Design review of a minibinder against a HEPN AbiU2-like domain-containing protein

The starting design is an 82-residue minibinder that lays its N-terminal loop and first two helices against a mostly helical surface of its target, a HEPN AbiU2-like domain-containing protein from Hyphomicrobiales. All structures and binding outcomes here are computed, and none has been measured.

Target sequence: MAIHEHELDKIKHALGDMCIAWAHLEEACFVILFYTMSSVELSAYELIRNELDFRGALQVCKGHAVANHWERHSDHIPILVDMIDGEIRSARNRLIHDPITDGVHSYVRTSNVTRYRKSPHKLHVEIGTYTDVSSEEIYALTRSIRALERYAGAIIQYLDWLDGERQIKWEFPSMELAQLGAHFAITEYTQIAKSRGSAR

Starting binder sequence: MSREILGLEKVRKMMKRLAEAVMNGEVGDDVELLEEILEFVELFIKELESSEDSEEVREALEEAKEEKEIVEKKIEEAKKKQ

Co-folded model of the target and the binder:
């Protein structure tokens, strides 16, 4: 019982770290949104921001970057969005919404609550499952979220330099290095997540 | 069966660009930054060594090992100046 109690404490701590890191990533992405909408008055931007959820903000960032043909680094914003709005956002959402309970050998998150989804033709019923959860996996996810925040931060520094209104100096190779950091952190998380088994 | 986040060719190009920046002095003598670049080169080498063998992977691995040497030399030079 001591191993399970110690692991639960680590899971609680890891979830806390994850939520804090996620909030920072969200804030960084909204700063990017602000820069992509630089022709919009601040008060108008705030009204628009208040109507967007995070995924909506990501899609607006991506769409604006493409539409404005931002120069030699224009693919960074779409790449950042795609890195966030895939496995990482999905994994974070599952950890926030699924109950975590005792399994045979490890803690598990359970999707044993039937979910209904609307589709063009009918409600879809998702069948619940048991998926192993470990503090190691949550910490790896958190490292990915922090690497994505650093990538967003590097993009912000570049956008601020382009704007020319601030003294923040853009330094090569900040965006490239942060993108690689995010790539390797997500790869690590994916390998750890891929190794998990179902509790029985 | 996880999907690659960036493709092999994109990471390969980025590593080449970083190694060139190190060689050309664009990174200067910033040992912390140089060591971060070295860590990423080493992670890339590990990723390639665990990949399915192919001509493309073997070429990328050979290039990455050369890039590692470039960065290691620069780190030694930067440390001597400190």
């Amino acid at each position: 019982m001591a191993i399970h109690e110690h692991e639960l404490d680590k899971i609680k701590h890891a979830l806390g770290d994850m939520c804090i890191a996620w909030a920072h990533l969200e804030e960084a992405c909204f700063v990017i949104l602000f820069y992509t909408m630089s022709s919009v008055e601040l008060s108008a931007y705030e009204l628009i921001r208040n109507e967007l959820d995070f995924r909506g903000a990501l899609q607006v960032c991506k769409g604006h970057a493409v539409a404005n043909h931002w120069e030699r680094h224009s693919d960074h914003i779409p790449i950042l969005v795609d890195m966030i709005d895939g496995e990482i956002r999905s994994a974070r959402n599952r950890l926030i919404h699924d109950p975590i309970t005792d399994g045979v050998h490890s803690y598990v998150r359970t999707s044993n609550v039937t979910r209904y989804r609307k589709s063009p033709h009918k409600l879809h019923v998702e069948i619940g499952t048991y998926t192993d959860v470990s503090s190691e996996e949550i910490y790896a996810l958190t490292r990915s979220i922090r690497a994505l925040e650093r990538y967003a931060g590097a993009i912000i520094q570049y956008l601020d330099w382009l704007d020319g209104e601030r003294q923040i100096k853009w330094e090569f190779p900040s965006m490239e290095l942060a993108q690689l950091g995010a790539h390797f952190a997500i790869t690590e998380y994916t390998q750890i997540a891929k190794s998990r088994g179902s509790a029985r | 069966m996880s999907r690659e986040i960036l493709g092999l060719e994109k990471v390969r190009k980025m590593m080449k660009r970083l190694a060139e920046a190190v060689m050309n002095g664009e990174v200067g003598d910033d040992v912390e930054l140089l060591e971060e670049i070295l860590e990423f080169v080493e992670l890339f080498i590990k990723e390639l060594e665990s990949s399915e063998d192919s001509e493309e992977v073997r070429e990328a691995l050979e290039e990455a090992k050369e890039e590692k040497e470039i960065v290691e030399k620069k780190i030694e030079e930067a440390k001597k100046k400190q």

In the binder's loop, I5 and L6 rest against target M83 and H183, and the L6 backbone hydrogen-bonds to that histidine. Along binder helix 1, K10 forms a salt bridge with target D75, while V11, M14, M15, L18 and A21 follow the target surface from F184 back to F172. Binder helix 2 sets F40 against target L177, L180, G181 and F184, and its E47 hydrogen-bonds to target H183. This design is the current lead at the outset.

There is reason to expect that V11H, in helix 1, weakens binding. The histidine meets target H183 as valine did, but binder I5 leaves target M83 and I186, and the salt bridge to target D75 is lost. A polar ring may fit this spot less well than an aliphatic side chain. The edit is dropped.

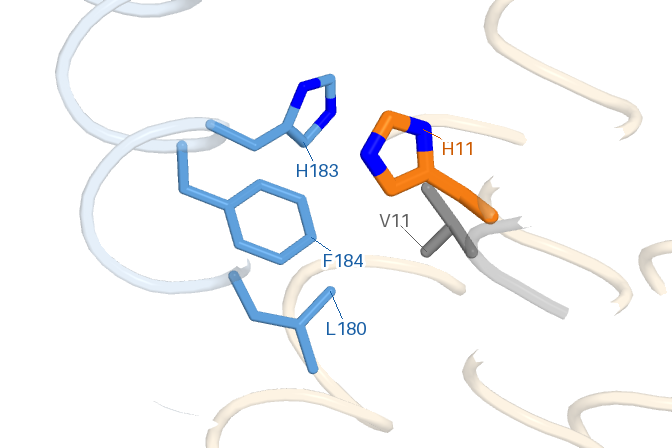
V11H beside target L180, H183 and F184, with the old side chain gray, the new one orange and target residues blue. The close-ups each come from a single predicted structure, whose polar contacts are dashed; only those that persist from model to model count as bonds in the text.

The E4G variant, modelled with the target, appears to bind more strongly and becomes the current lead. The loop glutamate had no lasting contact, and glycine only grazes target I186. So light a touch explains little, and the benefit may come from removing a long, charged side chain or freeing the backbone.

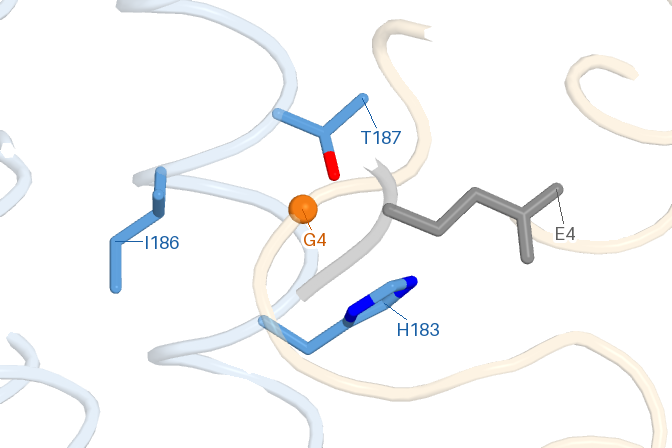
E4G with target H183, I186 and T187.

With I37F in helix 2, predicted affinity roughly matches the current lead, so isoleucine stays. Either side chain lies against target L177. Binder V27 gains contact with target F172, and binder E36 with target L177, but binder E47 loses its hydrogen bond to target H183. These changes may offset one another.

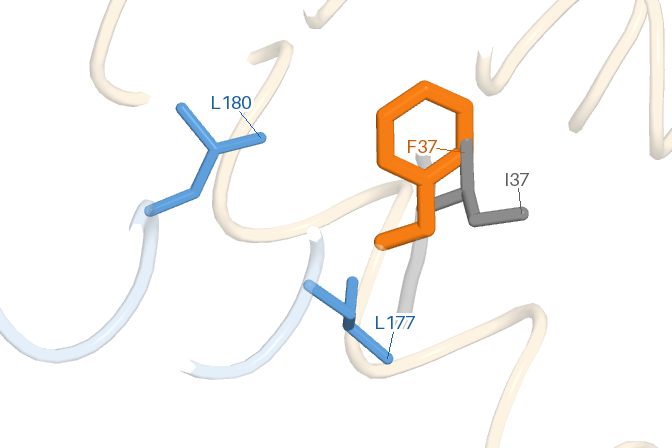
I37F with target L177 and L180.

After L6S, modelled binding deteriorates, and the edit is set aside. Leucine reached from the loop to target M83, Q179 and H183, whereas serine finds no stable partner. The binder shifts, bringing its E47 against target F184. The leucine probably anchors the loop through nonpolar surface that a small, polar serine cannot supply.

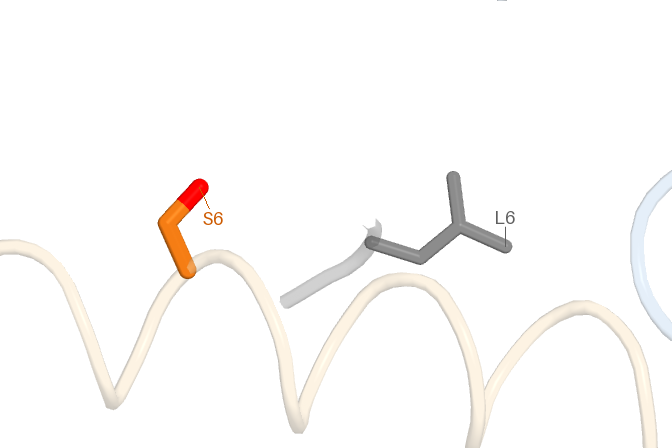
L6S, with the old binder laid onto the new pose and no target residue near enough to draw.

For M14I in helix 1, computed affinity is higher, and the edit joins E4G in the current lead. Isoleucine keeps methionine's contacts with target E176 and L180 but gives up Q179, while binder V27 and L33 settle against target F172. The shorter, less flexible side chain may let the helix seat better.

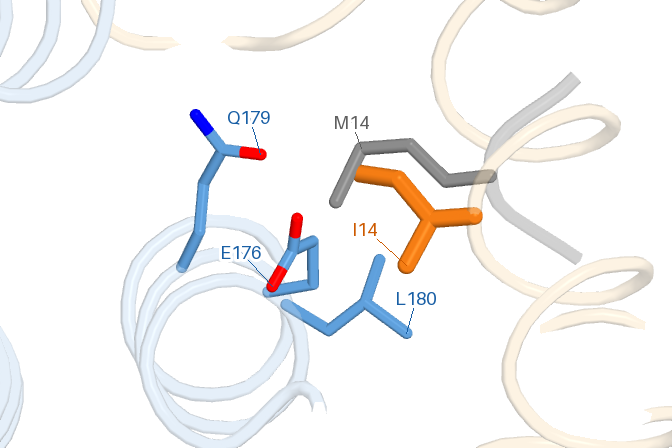
M14I with target E176, Q179 and L180.

Placed in the current lead, K16M seems inconsequential for predicted binding and is not kept. Neither lysine nor methionine engages the target from this helix 1 position, so the added hydrophobic surface apparently has nothing to cover.

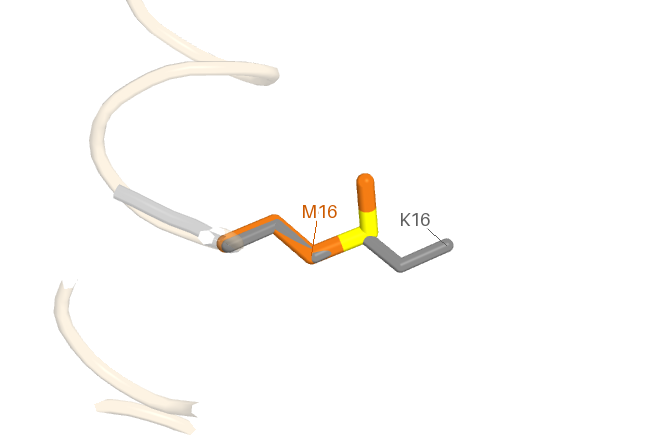
K16M, with no target residue near enough to draw.

L18V+L33K is expected to leave binding about where it was, and neither edit is carried forward. In helix 1, L18 sat against target P173 and L177, while the shorter valine only brushes P173 and L180. In helix 2, lysine gives up the contact of L33 with target F172. Binder I37 now meets target L177, which may compensate, though the effects of the edits cannot be separated.

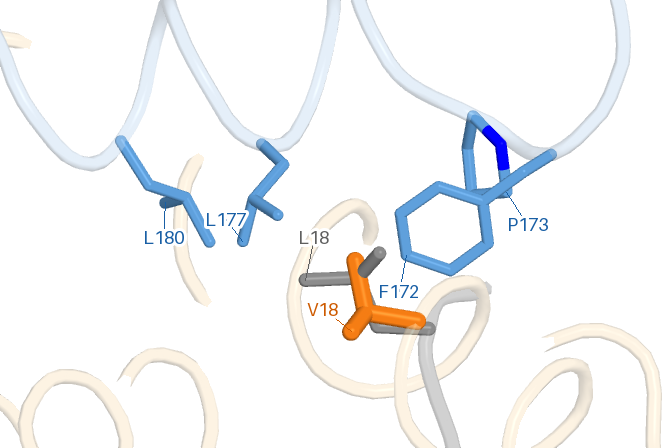
L18V with target F172, P173, L177 and L180.

The E47V variant is modelled as a far weaker binder and is discarded. Valine lies against target F184 but cannot make glutamate's hydrogen bond to target H183. The pose shifts, and although binder L33 reaches target P173, the loop suffers: I5 loses target I186, and L6 loses target M83 and Q179. The glutamate may help set the orientation of the whole binder.

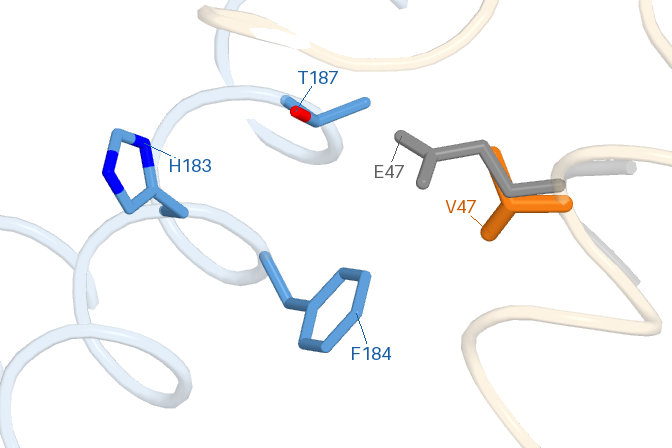
E47V with target H183, F184 and T187.

With L18G+L33F, predicted affinity falls far below that of the current lead, which stands. Glycine gives up leucine's packing against target P173 and L177 and merely skims F172, while binder position 33 trades target F172 for L177. Glycine both removes a side chain and tends to destabilize helices, making it a plausible cause, but neither edit is tested alone.

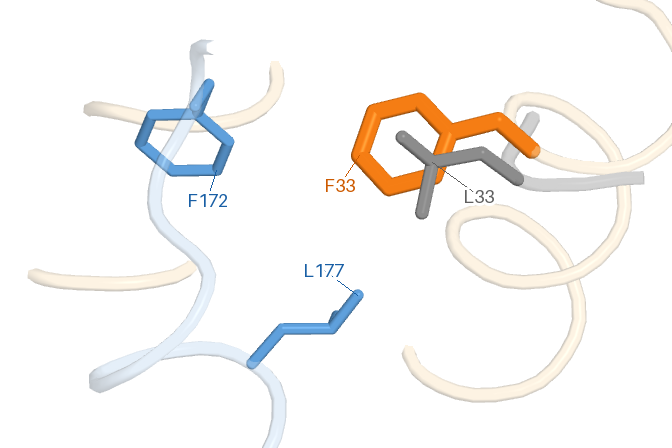
L33F with target F172 and L177.

After E36D in helix 2, computed binding remains comparable, and glutamate is retained. The shorter aspartate no longer reaches target L177. That contact, between an acidic side chain and a leucine, seems to contribute little.

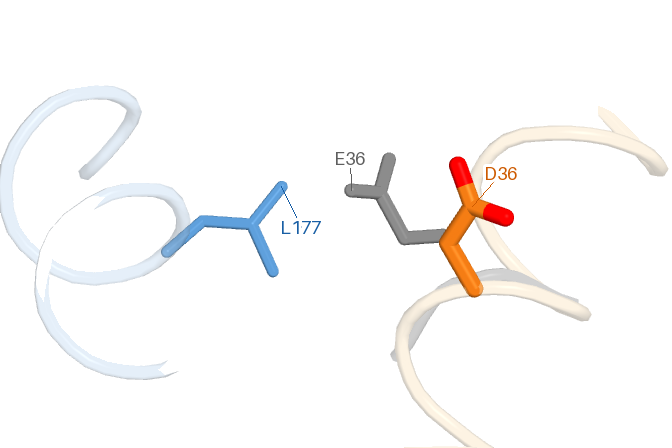
E36D with target L177.

For V11L+M15F, predicted affinity is higher, and both helix 1 edits enter the current lead. Valine touched target L180 and H183, and leucine keeps only H183. Methionine touched target L180, and phenylalanine spans both L180 and F184, a natural setting for an aromatic ring. Binder R17 takes over from V27 and L33 at target F172, binder I37 gains target L177, and binder I14 loses target E176. Fuller hydrophobic packing is a likely reason, with the credit belonging to the pair.

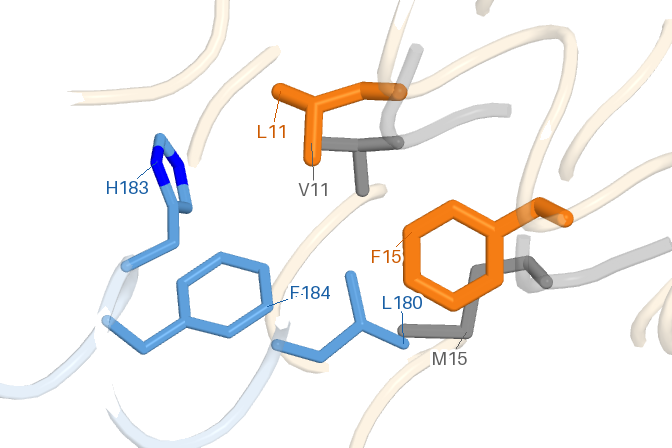
V11L+M15F with target L180, H183 and F184.

In the current lead, L6F+L11Q seems strongly unfavorable to modelled binding and is rejected. Phenylalanine keeps target Q179 and H183 but loses M83 and the backbone hydrogen bond to H183. Glutamine replaces leucine's packing on that histidine with a hydrogen bond. Binder I5 also leaves target H183 and I186, and binder E26 approaches the like-charged target E171. The loop appears less well seated, and either edit or both could be responsible.

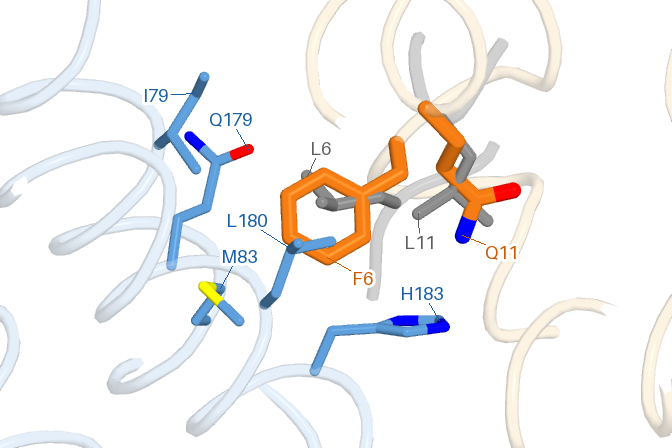
L6F+L11Q with target I79, M83, Q179, L180 and H183.

F15D can be expected to weaken binding, so phenylalanine stays. Aspartate abandons the ring's contacts with target L180 and F184, and binder I37 comes away from target L177. New contacts from binder R17 and A21 to target P173 apparently do not make up for this. The result supports a hydrophobic residue here, without showing how much M15F alone gave the earlier pair.

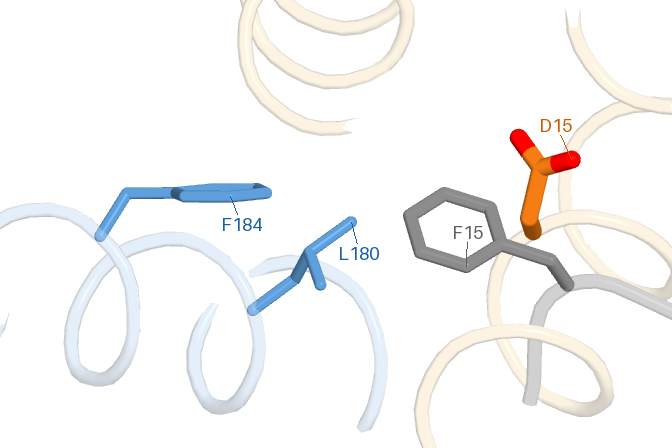
F15D with target L180 and F184.

The G4K variant appears to bind more weakly in the model and is not adopted. Glycine lay lightly against target D82, M83 and I186, while lysine holds no contact. Binder I5 loses target H183 and binder E36 loses target L177, although gains include a salt bridge from binder R17 to target E176. Since glutamate also trails glycine here, a long, charged side chain of either sign seems unsuitable.

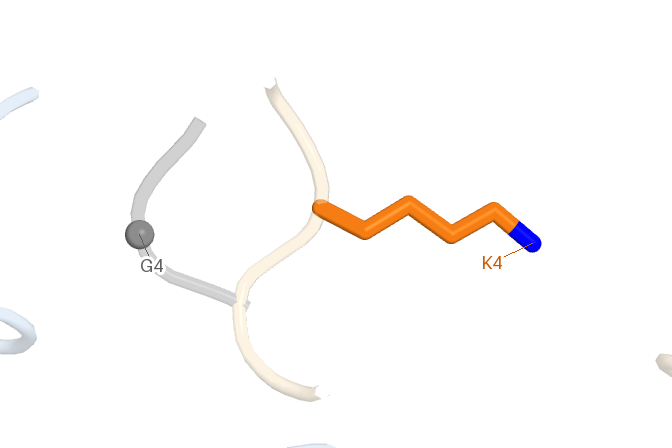
G4K, with the old binder laid onto the new pose and no target residue near enough to draw.

With E47R, computed affinity decreases, and the current lead is unchanged. Arginine rests against target T187 in place of the hydrogen bond to target H183. Binder R17 and A21 leave target F172, and R17 comes near the similarly charged target R72. Together with E47V, this suggests that packing nearby is a poor substitute for glutamate's polar contact.

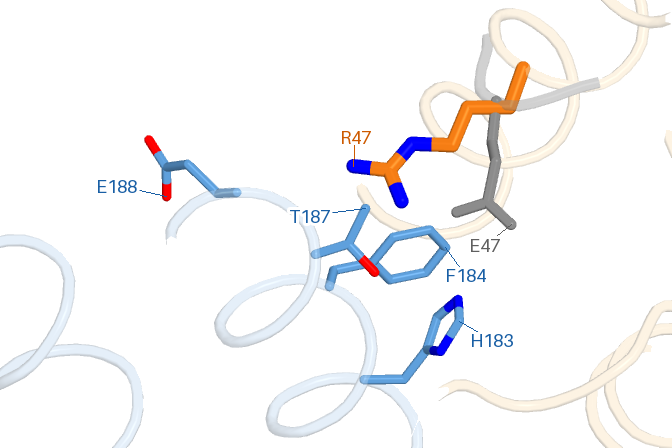
E47R with target H183, F184, T187 and E188.

After G4S, predicted binding remains comparable, and glycine is kept. Serine exchanges faint contacts with target D82, M83 and I186 for an equally faint one with H183. Small size, more than glycine's special flexibility, is probably what suits this loop position.

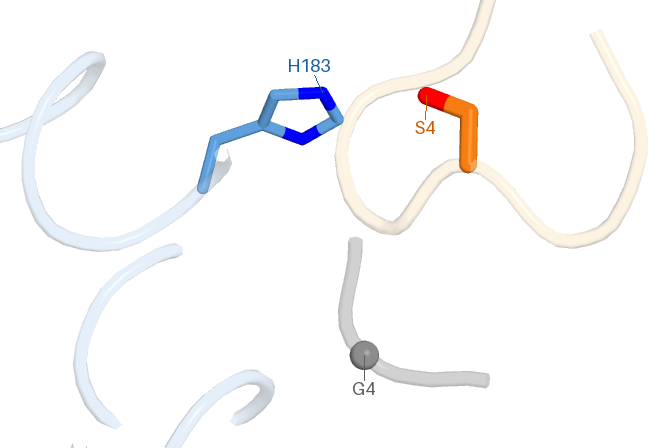
G4S with target H183, the old binder laid onto the new pose.

The best design overall is E4G+V11L+M14I+M15F, which is predicted to bind far better than the start and has a confidently modelled interface.

Final binder sequence: MSRGILGLEKLRKIFKRLAEAVMNGEVGDDVELLEEILEFVELFIKELESSEDSEEVREALEEAKEEKEIVEKKIEEAKKKQ

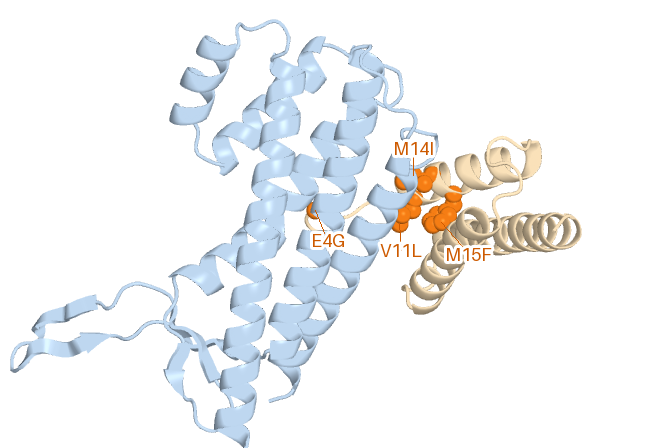
The final complex, with the target pale blue, the binder pale orange and side chains that differ from the start as orange spheres.

The predictions favor a binder that surrounds target H183 and covers the hydrophobic strip formed by target L177, L180 and F184. Around the histidine, that means leucine at binder position 6 with its backbone hydrogen bond, an aliphatic residue at 11 and glutamate at 47, along with glycine or serine at 4. Over the strip, it means isoleucine at binder position 14, a large hydrophobic residue such as phenylalanine at 15, and probably an aliphatic one at 18. Binder I5, F40 and L43 add packing, and binder R3 and K10 form salt bridges with target E87 and D75 respectively, though no variant tests these positions.

The predictions argue against long, charged side chains at binder position 4, serine at 6, histidine at 11, aspartate at 15, and valine or arginine at 47, as well as the pairs L6F+L11Q and L18G+L33F. Binder positions 16, 36 and 37 tolerate the edits tried without any clear predicted gain.